# Computational refinement of a nanobody against a C40 family peptidase

## The target, the starting binder and the site

The target was a C40 family peptidase from Desulfomicrobiaceae, possibly a single domain of the full protein. The binder was a nanobody of 126 residues. Both chains are numbered sequentially as shown, not by an antibody scheme.

Target sequence: MDRRGVDCSGLVVRIYEDAWALAMPRRAVDQAEVGVAVAPARRRAGDLVFFWDGGPHSGILLDPNRFIHASWSRGVMVSELDAYWWPRLRAVRRVLSDY

Starting binder sequence: QVQLQESGGGLVQAGGSLRLSCAASGSNFEILVDGWYRQAPGKEREFVAGIIGGVGTYYADSVKGRFTISRDNAKNTVYLQMNSLKPEDTAVYYCAVLALETDSREYDYADLKKYWGQGTQVTVSS

Folding the sequences together gives this model.
């Protein structure tokens, strides 16, 4: 099992369960298909963000500019959508339609 | 470490309102997710409401439209405004947070820690 894929998608499962008692698919490829597609300009807290960073990578927005994710070198961390992450952003998905 | 203190529970008549508060204290943490849960006698603990990033909200179907979760970042406090209360809402209410420790040198997936309050009783009489 690819440790990096399990770590990223596992974080999504944990946070959605802990935040909203919502089950998420365990596999990253299935997570990329949940909810609805969102234009990056309309992104908000709770949305899933998917990047290409030498491989697939994902996280959850805390606000339009910050996301939580699992980094290989630093573990779980919060990063900004800065000059490094912006060009790597591939998709935004929204599950939380209530707000 | 994070310490949580709930307040605002009590006895109220059906149709009434209560506001629960959960103040977080401690050092070297960032709260990423806040939540409210409840447990009625003889039942399993159940999710009530959650908030991520101080603004992204989600509610259990049984409370949607009646309860509102919100967060005051300056006071590091999460709230649950409960309106149109029903006897079925009677339970011990618990706040919970998912916190990231900001002073740890060894970040990994397991460094997110979930903390629970002691609970506050809400009783709704008919």
């Amino acid at each position: 099992m690819d440790r990096r894929g399990v770590d990223c998608s596992g974080l999504v499962v944990r946070i959605y369960e802990d935040a909203w008692a919502l089950a998420m698919p365990r596999r990253a490829v299935d997570q990329a298909e949940v909810g609805v597609a969102v234009a990056p300009a309309r992104r908000r807290a709770g949305d899933l963000v998917f990047f290409w960073d030498g491989g697939p990578h994902s996280g959850i927005l805390l606000d339009p500019n910050r996301f939580i994710h699992a980094s290989w070198s630093r573990g779980v961390m919060v990063s900004e959508l800065d000059a490094y992450w912006w060009p790597r952003l591939r998709a935004v998905r929204r599950v939380l339609s209530d707000y | 470490q994070v310490q949580l203190q709930e307040s605002g529970g009590g006895l109220v008549q059906a149709g009434g309102s209560l506001r629960l508060s959960c103040a977080a204290s401690g050092s070297n943490f960032e709260i990423l997710v806040d939540g409210w849960y409840r447990q009625a006698p003889g039942k399993e603990r159940e999710f009530v409401a959650g908030i991520i990033g101080g603004v992204g909200t989600y509610y259990a179907d049984s409370v949607k439209g009646r309860f509102t979760i919100s967060r005051d970042n300056a006071k590091n406090t999460v709230y649950l405004q409960m309106n149109s209360l029903k006897p079925e809402d009677t339970a011990v209410y618990y706040c919970a947070v998912l916190a990231l420790e900001t002073d740890s040198r060894e970040y990994d997936y397991a460094d997110l820690k979930k903390y629970w309050g002691q609970g506050t009783q809400v009783t709704v009489s008919s």

Every structure and every binding effect described here was computed, and none was measured.

The modelled site on the target combined a helical stretch (L11, R14, I15, D18, A19, W20) with strand residues that were largely nonpolar (I60, L61, L62, I68, V76, M77, V78). Charged residues, among them R66, R74 and D98, lay around these surfaces.

In the starting design, binder residues L32 and I52 packed against the target's L62, with L32 also reaching I68 and I52 reaching W20 and A45. Binder Y58 lay on W20, L22, L96 and D98, while F47 covered A19, W20 and A21. In CDR3, binder L98, L100 and L112 met I15 and V76, and the backbone of L112 hydrogen-bonded to R14. Salt bridges paired binder E30 with target R66, K64 with D98, and K114 with D18. The side chain of Y37 hydrogen-bonded to the backbone of D18. This design was the first reference.

## Round 1: Y107V + L112A

Should the binder carry Y107V + L112A, its predicted affinity for the target would fall sharply, so the reference was kept. Both positions lie in CDR3. Y107 had no lasting contact with the target before or after. L112 had packed on I15 and V76 and bonded to R14 through its backbone; A112 kept only V76, and the modelled pose shifted. Binder L100 moved from V76 to V78. The smaller alanine probably filled the nonpolar surface less well, though the pair was not separated.

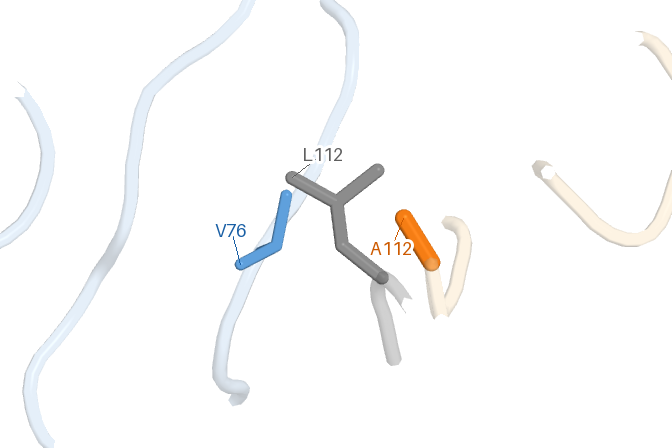
Close-up of L112A, with the old binder laid onto the new pose: old side chain gray, new one orange, target residue V76 blue. In every panel, a dashed line is a polar contact in that particular model; the description keeps to bonds found in a majority of the models.

## Round 2: G56A

With G56A, this binder was predicted to grip the target worse, and the reference stood. G56, in CDR2, had made only slight contact with the target's W20, A45 and Y99. A56 packed against all three, and its backbone gained a hydrogen bond to W20. These added contacts do not explain the loss.

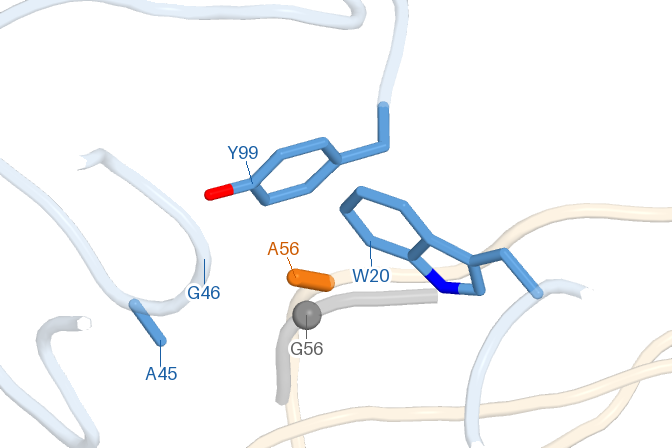
Close-up of G56A beside target residues W20, A45, G46 and Y99.

## Round 3: I52T + A110W

Variant I52T + A110W behaved in the model as a severely compromised binder, and was not carried forward. I52, in CDR2, had packed on the target's W20, A45 and L62, whereas A110, in CDR3, had no lasting contact. The altered binder could not be placed reliably, so no new contacts can be described. Threonine is more polar than isoleucine and probably suited the nonpolar surface less, but the tryptophan may have contributed equally.

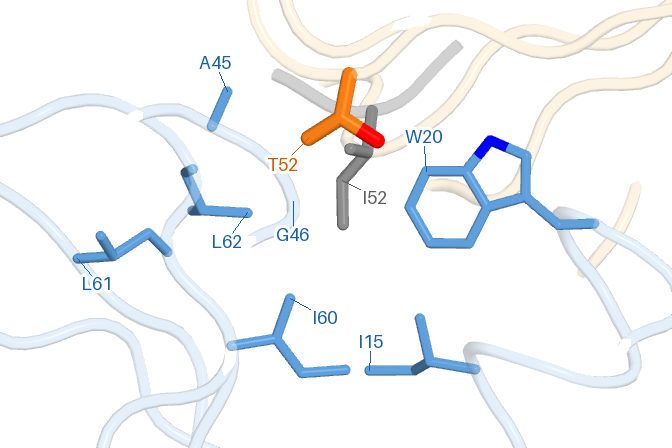
Close-up of I52T with target residues I15, W20, A45, G46, I60, L61 and L62.

## Round 4: G50Y

Should the binder carry G50Y, its affinity for the target was expected to drop by a large margin; the reference remained in place. G50, in CDR2, sat close to the target's A19 and W20 with only light contact. With tyrosine there, the model gave no dependable placement. The likely reason is size: a large aromatic side chain had to fit where glycine has none.

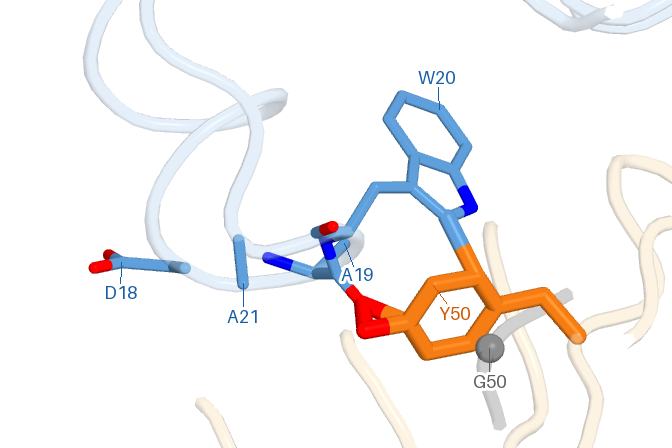
Close-up of G50Y with target residues D18, A19, W20 and A21.

## Round 5: Y58E + Y109E

With Y58E + Y109E, this binder was predicted to grip the target far worse, and the reference did not change. Y58, in CDR2, had packed on W20, L22, L96 and D98. E58 kept the first three and hydrogen-bonded to both the backbone and the side chain of S97, but lost D98. In CDR3, residue 109 moved from a slight contact with G75 to one with R14, and binder L100 lost V76. Placing a negative charge at position 58, near the acidic D98, was probably unfavorable, though the effect of Y109E was not isolated.

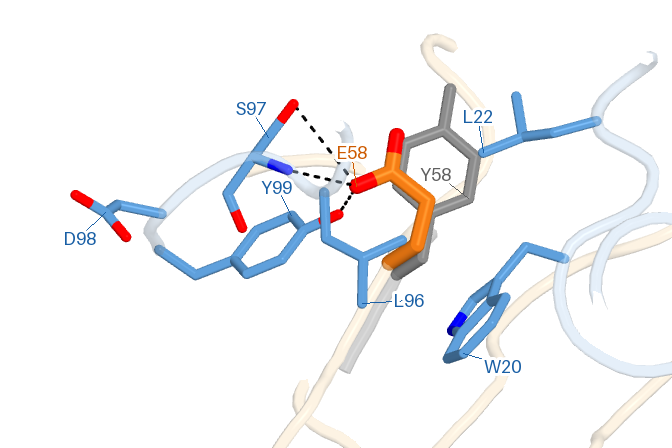
Close-up of Y58E with target residues W20, L22, L96, S97, D98 and Y99.

## Round 6: D108T + Y109V

Variant D108T + Y109V behaved as a compromised binder in the predictions, so neither substitution was kept. Both residues are in CDR3, where D108 had lightly touched R74 and Y109 had lightly touched G75. Their replacements each made only slight contact with V76. Binder K114 exchanged its salt bridge with D18 for a side-chain hydrogen bond to that residue's backbone. Removing the negative charge of D108 from the neighborhood of R74 may have cost some attraction.

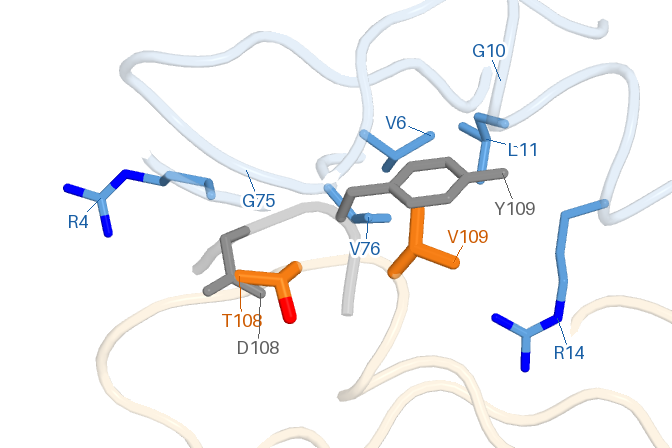
Close-up of D108T and Y109V with target residues R4, V6, G10, L11, R14, G75 and V76.

## Round 7: Y107L + L112R

Should the binder carry Y107L + L112R, its affinity for the target was predicted to fall heavily, which left the reference as it was. L107 gained a slight contact with V76. R112 kept no lasting contact, losing I15, V76 and the backbone bond to R14. Two new hydrogen bonds, from the backbone of binder Y59 to D98 and from the side chain of K114 to the backbone of D18, did not compensate. A charged arginine was probably poorly suited to the nonpolar surface that L112 had covered.

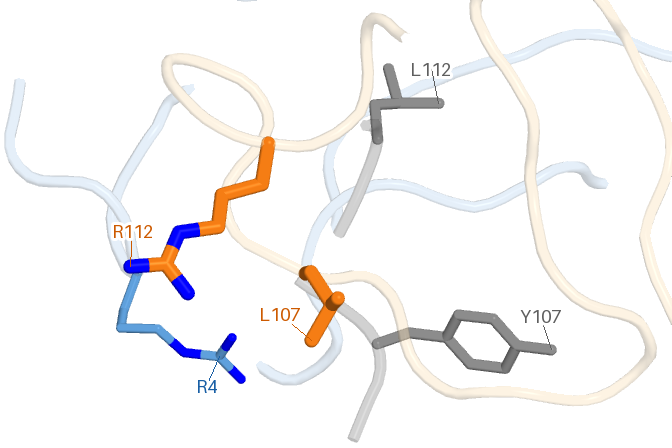
Close-up of Y107L and L112R, with the old binder laid onto the new pose and target residue R4 drawn.

## Round 8: G53S + Y58L

With G53S + Y58L, this binder was modelled as gripping the target much worse, and the pair was dropped. Both positions are in CDR2. G53 had only brushed L62, while Y58 had packed on W20, L22, L96 and D98. The changed binder had no trustworthy placement. Leucine lacks the aromatic ring and hydroxyl of tyrosine, which may have mattered, but the two substitutions cannot be told apart.

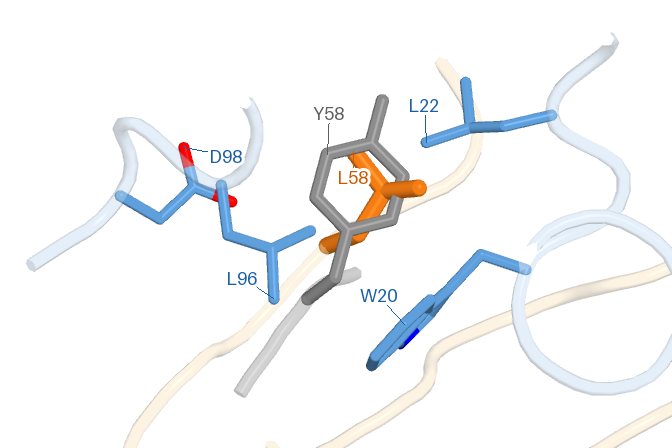
Close-up of Y58L with target residues W20, L22, L96 and D98.

## Round 9: Y58N + E106H

Variant Y58N + E106H behaved as an improved binder by prediction, and both substitutions entered the new reference. N58 gave up L22 and D98 but kept W20 and L96, and its side chain hydrogen-bonded to the backbone of W20. The backbone of binder G56 also bonded to W20. In exchange, I52 lost L62 and L112 lost I15. Residue 106, in CDR3, had no lasting contact in either form. The polar asparagine probably suited the exposed backbone of W20, though a share for E106H cannot be excluded.

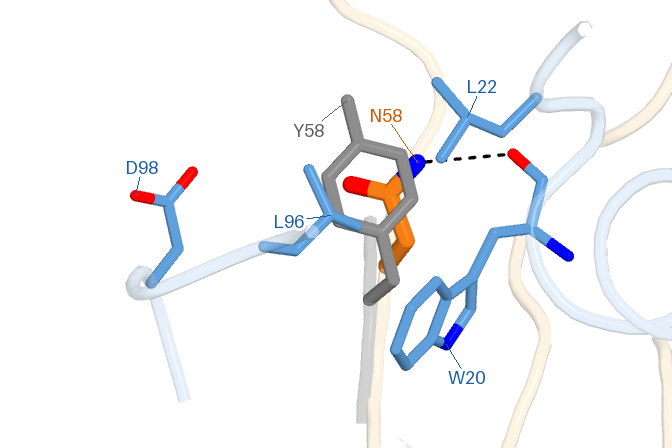
Close-up of Y58N with target residues W20, L22, L96 and D98.

## Round 10: G56A

Should the new reference carry G56A, its predicted affinity for the target would hold steady, and glycine was retained. The backbone bond from residue 56 to W20 was present before and after. A56 added packing on W20, A45 and Y99, without a predicted benefit. The substitution had scored as harmful in the starting design, so its effect seemed to depend on the surrounding sequence.

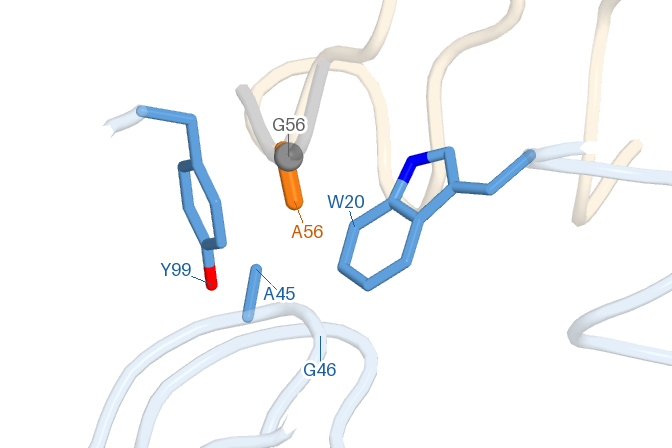
Close-up of G56A in the newer reference, with target residues W20, A45, G46 and Y99.

## Round 11: V33T + D108K

With V33T + D108K, this binder was expected to grip the target worse, and the reference was unchanged. T33, in CDR1, still packed on A19, as V33 had. D108 had lain lightly against R4 and R74; K108 touched only V76, and slightly. Binder I52 gained G46, while F47 lost A19 and L100 lost M77. Replacing an acid with a base near two arginines was probably unfavorable, although V33T was tested only alongside it.

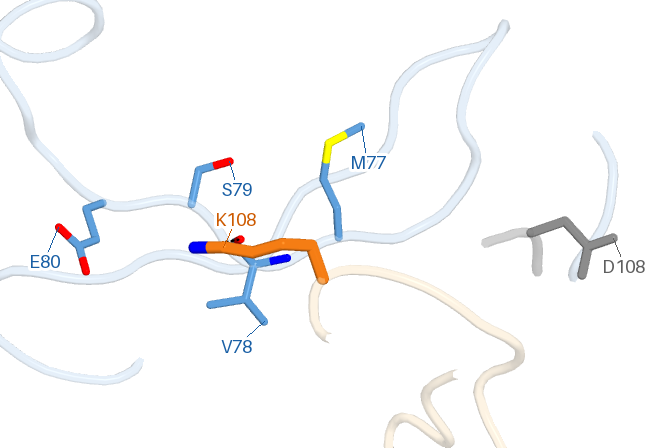
Close-up of D108K, with the old binder laid onto the new pose and target residues M77, V78, S79 and E80 drawn.

## Round 12: Y109F + K114N

Variant Y109F + K114N behaved as a compromised binder in the model, and the reference was retained. Residue 109 moved from a slight contact with V76 to one with R74. K114 had packed on D18 and formed a salt bridge with it; N114 instead hydrogen-bonded to R14 and D18. Binder I52 also gained G46. The neutral asparagine could not replace the salt bridge, a plausible cause of the loss, with Y109F still a possible contributor.

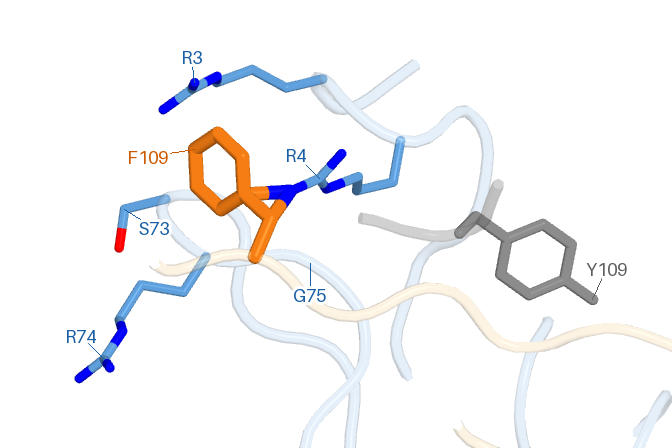
Close-up of Y109F, with the old binder laid onto the new pose and target residues R3, R4, S73, R74 and G75 drawn.

## Round 13: Y109E

Should the binder carry Y109E, its affinity for the target was predicted to fall, so tyrosine stayed. E109 made slight contact with R74 and V76, where Y109 had touched V76 alone. Elsewhere, I52 gained G46, F47 lost A19 and L100 lost M77. An acid near R74 might have been expected to help, so the contacts at position 109 do not explain the result.

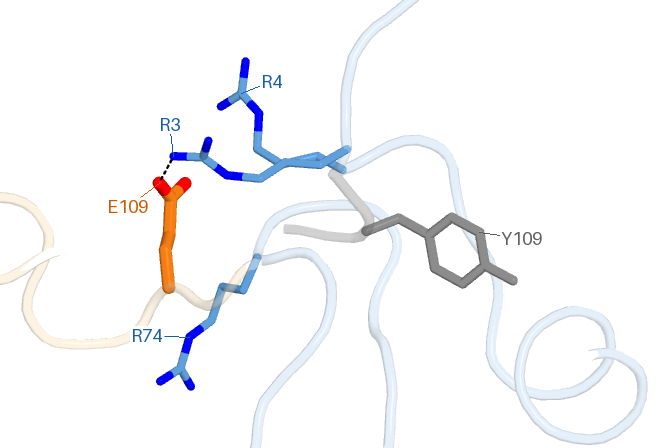
Close-up of Y109E, with the old binder laid onto the new pose and target residues R3, R4 and R74 drawn.

## Round 14: L100E + Y107G

With L100E + Y107G, this binder was predicted to grip the target far worse, and the reference held. L100, in CDR3, had packed on V76 and M77; E100 made only slight contact with V78. The backbone of G107 gained a hydrogen bond to R74, I52 gained G46, and L112 gained I68. A charged side chain was probably a poor match for this nonpolar strand, though Y107G was not tested alone.

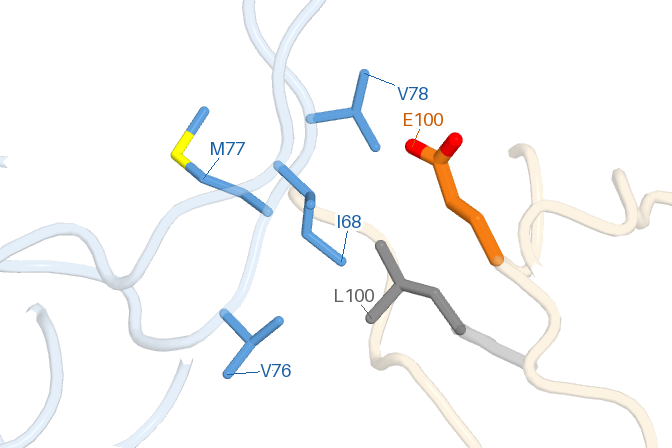
Close-up of L100E with target residues I68, V76, M77 and V78.

## Round 15: V33I + Y109F

Variant V33I + Y109F behaved as a badly compromised binder in the predictions, and neither substitution was adopted. I33 packed on I15 as well as A19, and I52 gained L62. F109 exchanged a slight contact with V76 for one with R74. The contacts, which if anything increased, do not account for the large loss.

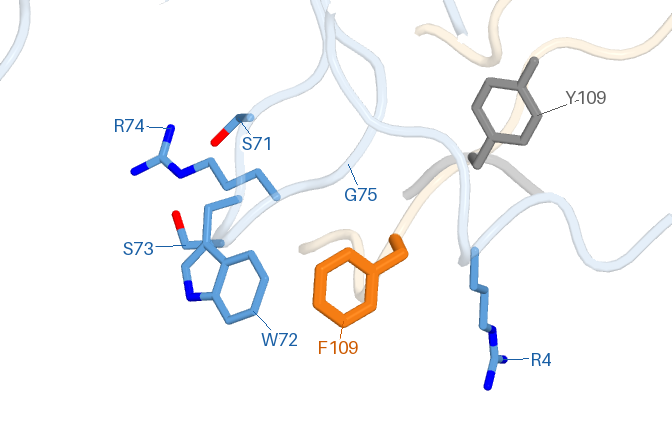
Close-up of Y109F, with the old binder laid onto the new pose and target residues R4, S71, W72, S73, R74 and G75 drawn.

## Round 16: L32I

Should the binder carry L32I, its affinity for the target was predicted to rise, and the substitution joined the reference. Residue 32, in CDR1, packed on L62 and I68 in both forms. Around it, I52 gained L62, L112 gained L11, and the backbone of A110 bonded to the backbone of V76. Leucine and isoleucine are alike in size and polarity, so the difference in side-chain shape was the probable cause.

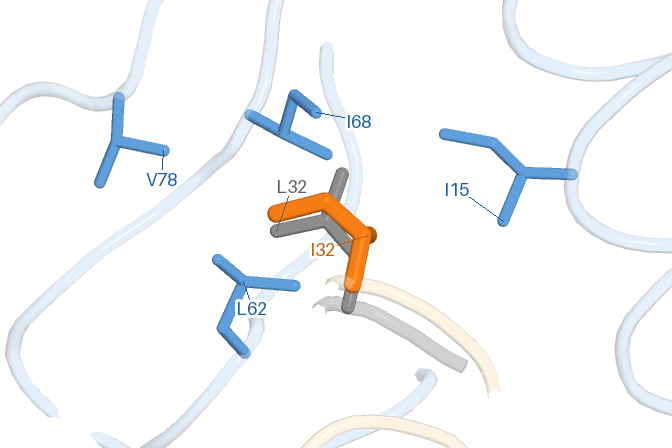
Close-up of L32I with target residues I15, L62, I68 and V78.

## Round 17: G50N + I51P

With G50N + I51P, this binder was predicted to grip the target far worse, and the reference was left intact. Both CDR2 residues had been near A19 with only light contact, G50 also touching W20. No reliable placement was obtained. Asparagine is larger than glycine and may have been too bulky there, but the proline could equally have been responsible.

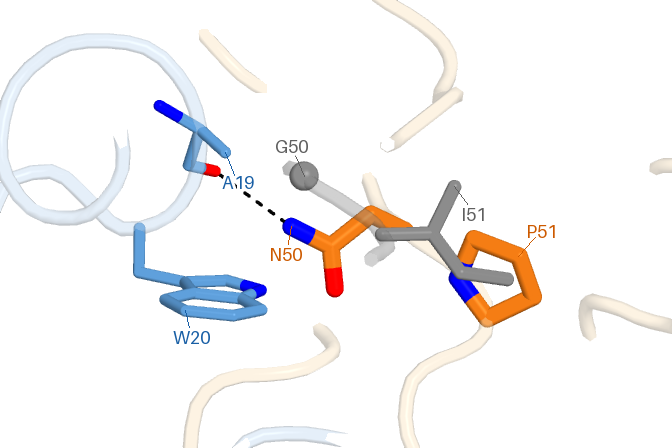
Close-up of G50N and I51P with target residues A19 and W20.

## The final design

The best design overall was the reference from round 16, carrying L32I, Y58N and E106H. Its predicted affinity was far better than that of the starting binder.

Final binder sequence: QVQLQESGGGLVQAGGSLRLSCAASGSNFEIIVDGWYRQAPGKEREFVAGIIGGVGTNYADSVKGRFTISRDNAKNTVYLQMNSLKPEDTAVYYCAVLALETDSRHYDYADLKKYWGQGTQVTVSS

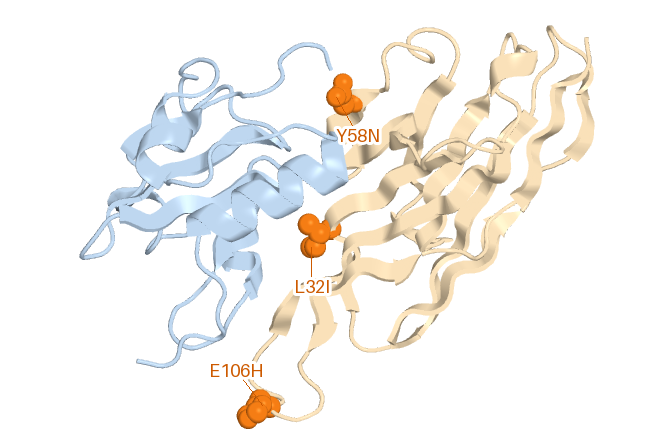
The whole final complex, with the target in pale blue, the binder in pale orange and the side chains that differ from the start as orange spheres.

## What this target wants from a binder

The predictions favored nonpolar side chains against the target's strands and the adjoining helix. Isoleucine was preferred to leucine at binder position 32, facing L62 and I68. Leucine was best kept at 100, against V76 and M77, and at 112, against L11, I15, I68 and V76. Alanine and arginine at 112, and glutamate at 100, all accompanied large losses, though always with a change at 107. Isoleucine at 52 also appeared worth keeping, on the evidence of one paired trial.

Around W20, the predictions favored a compact, polar contact. Asparagine at 58 was part of an improvement, while glutamate and leucine there accompanied large losses. Glycine at 50 should be kept: tyrosine alone was severely harmful, and asparagine failed alongside I51P. Position 56 tolerated alanine in the later reference but not in the first.

Charge had to match its surroundings. Lysine at 114 appeared valuable opposite D18, and aspartate at 108 near R4 and R74, although both were tested only in pairs. Tyrosine at 109 was best left alone, since glutamate was harmful by itself and valine and phenylalanine appeared only in losing pairs. Valine at 33 likewise had no successful replacement. E30 and K64, which formed salt bridges with R66 and D98, and Y37, F47 and L98 were never varied; their contacts in the final model argue for keeping them, but their importance remains untested.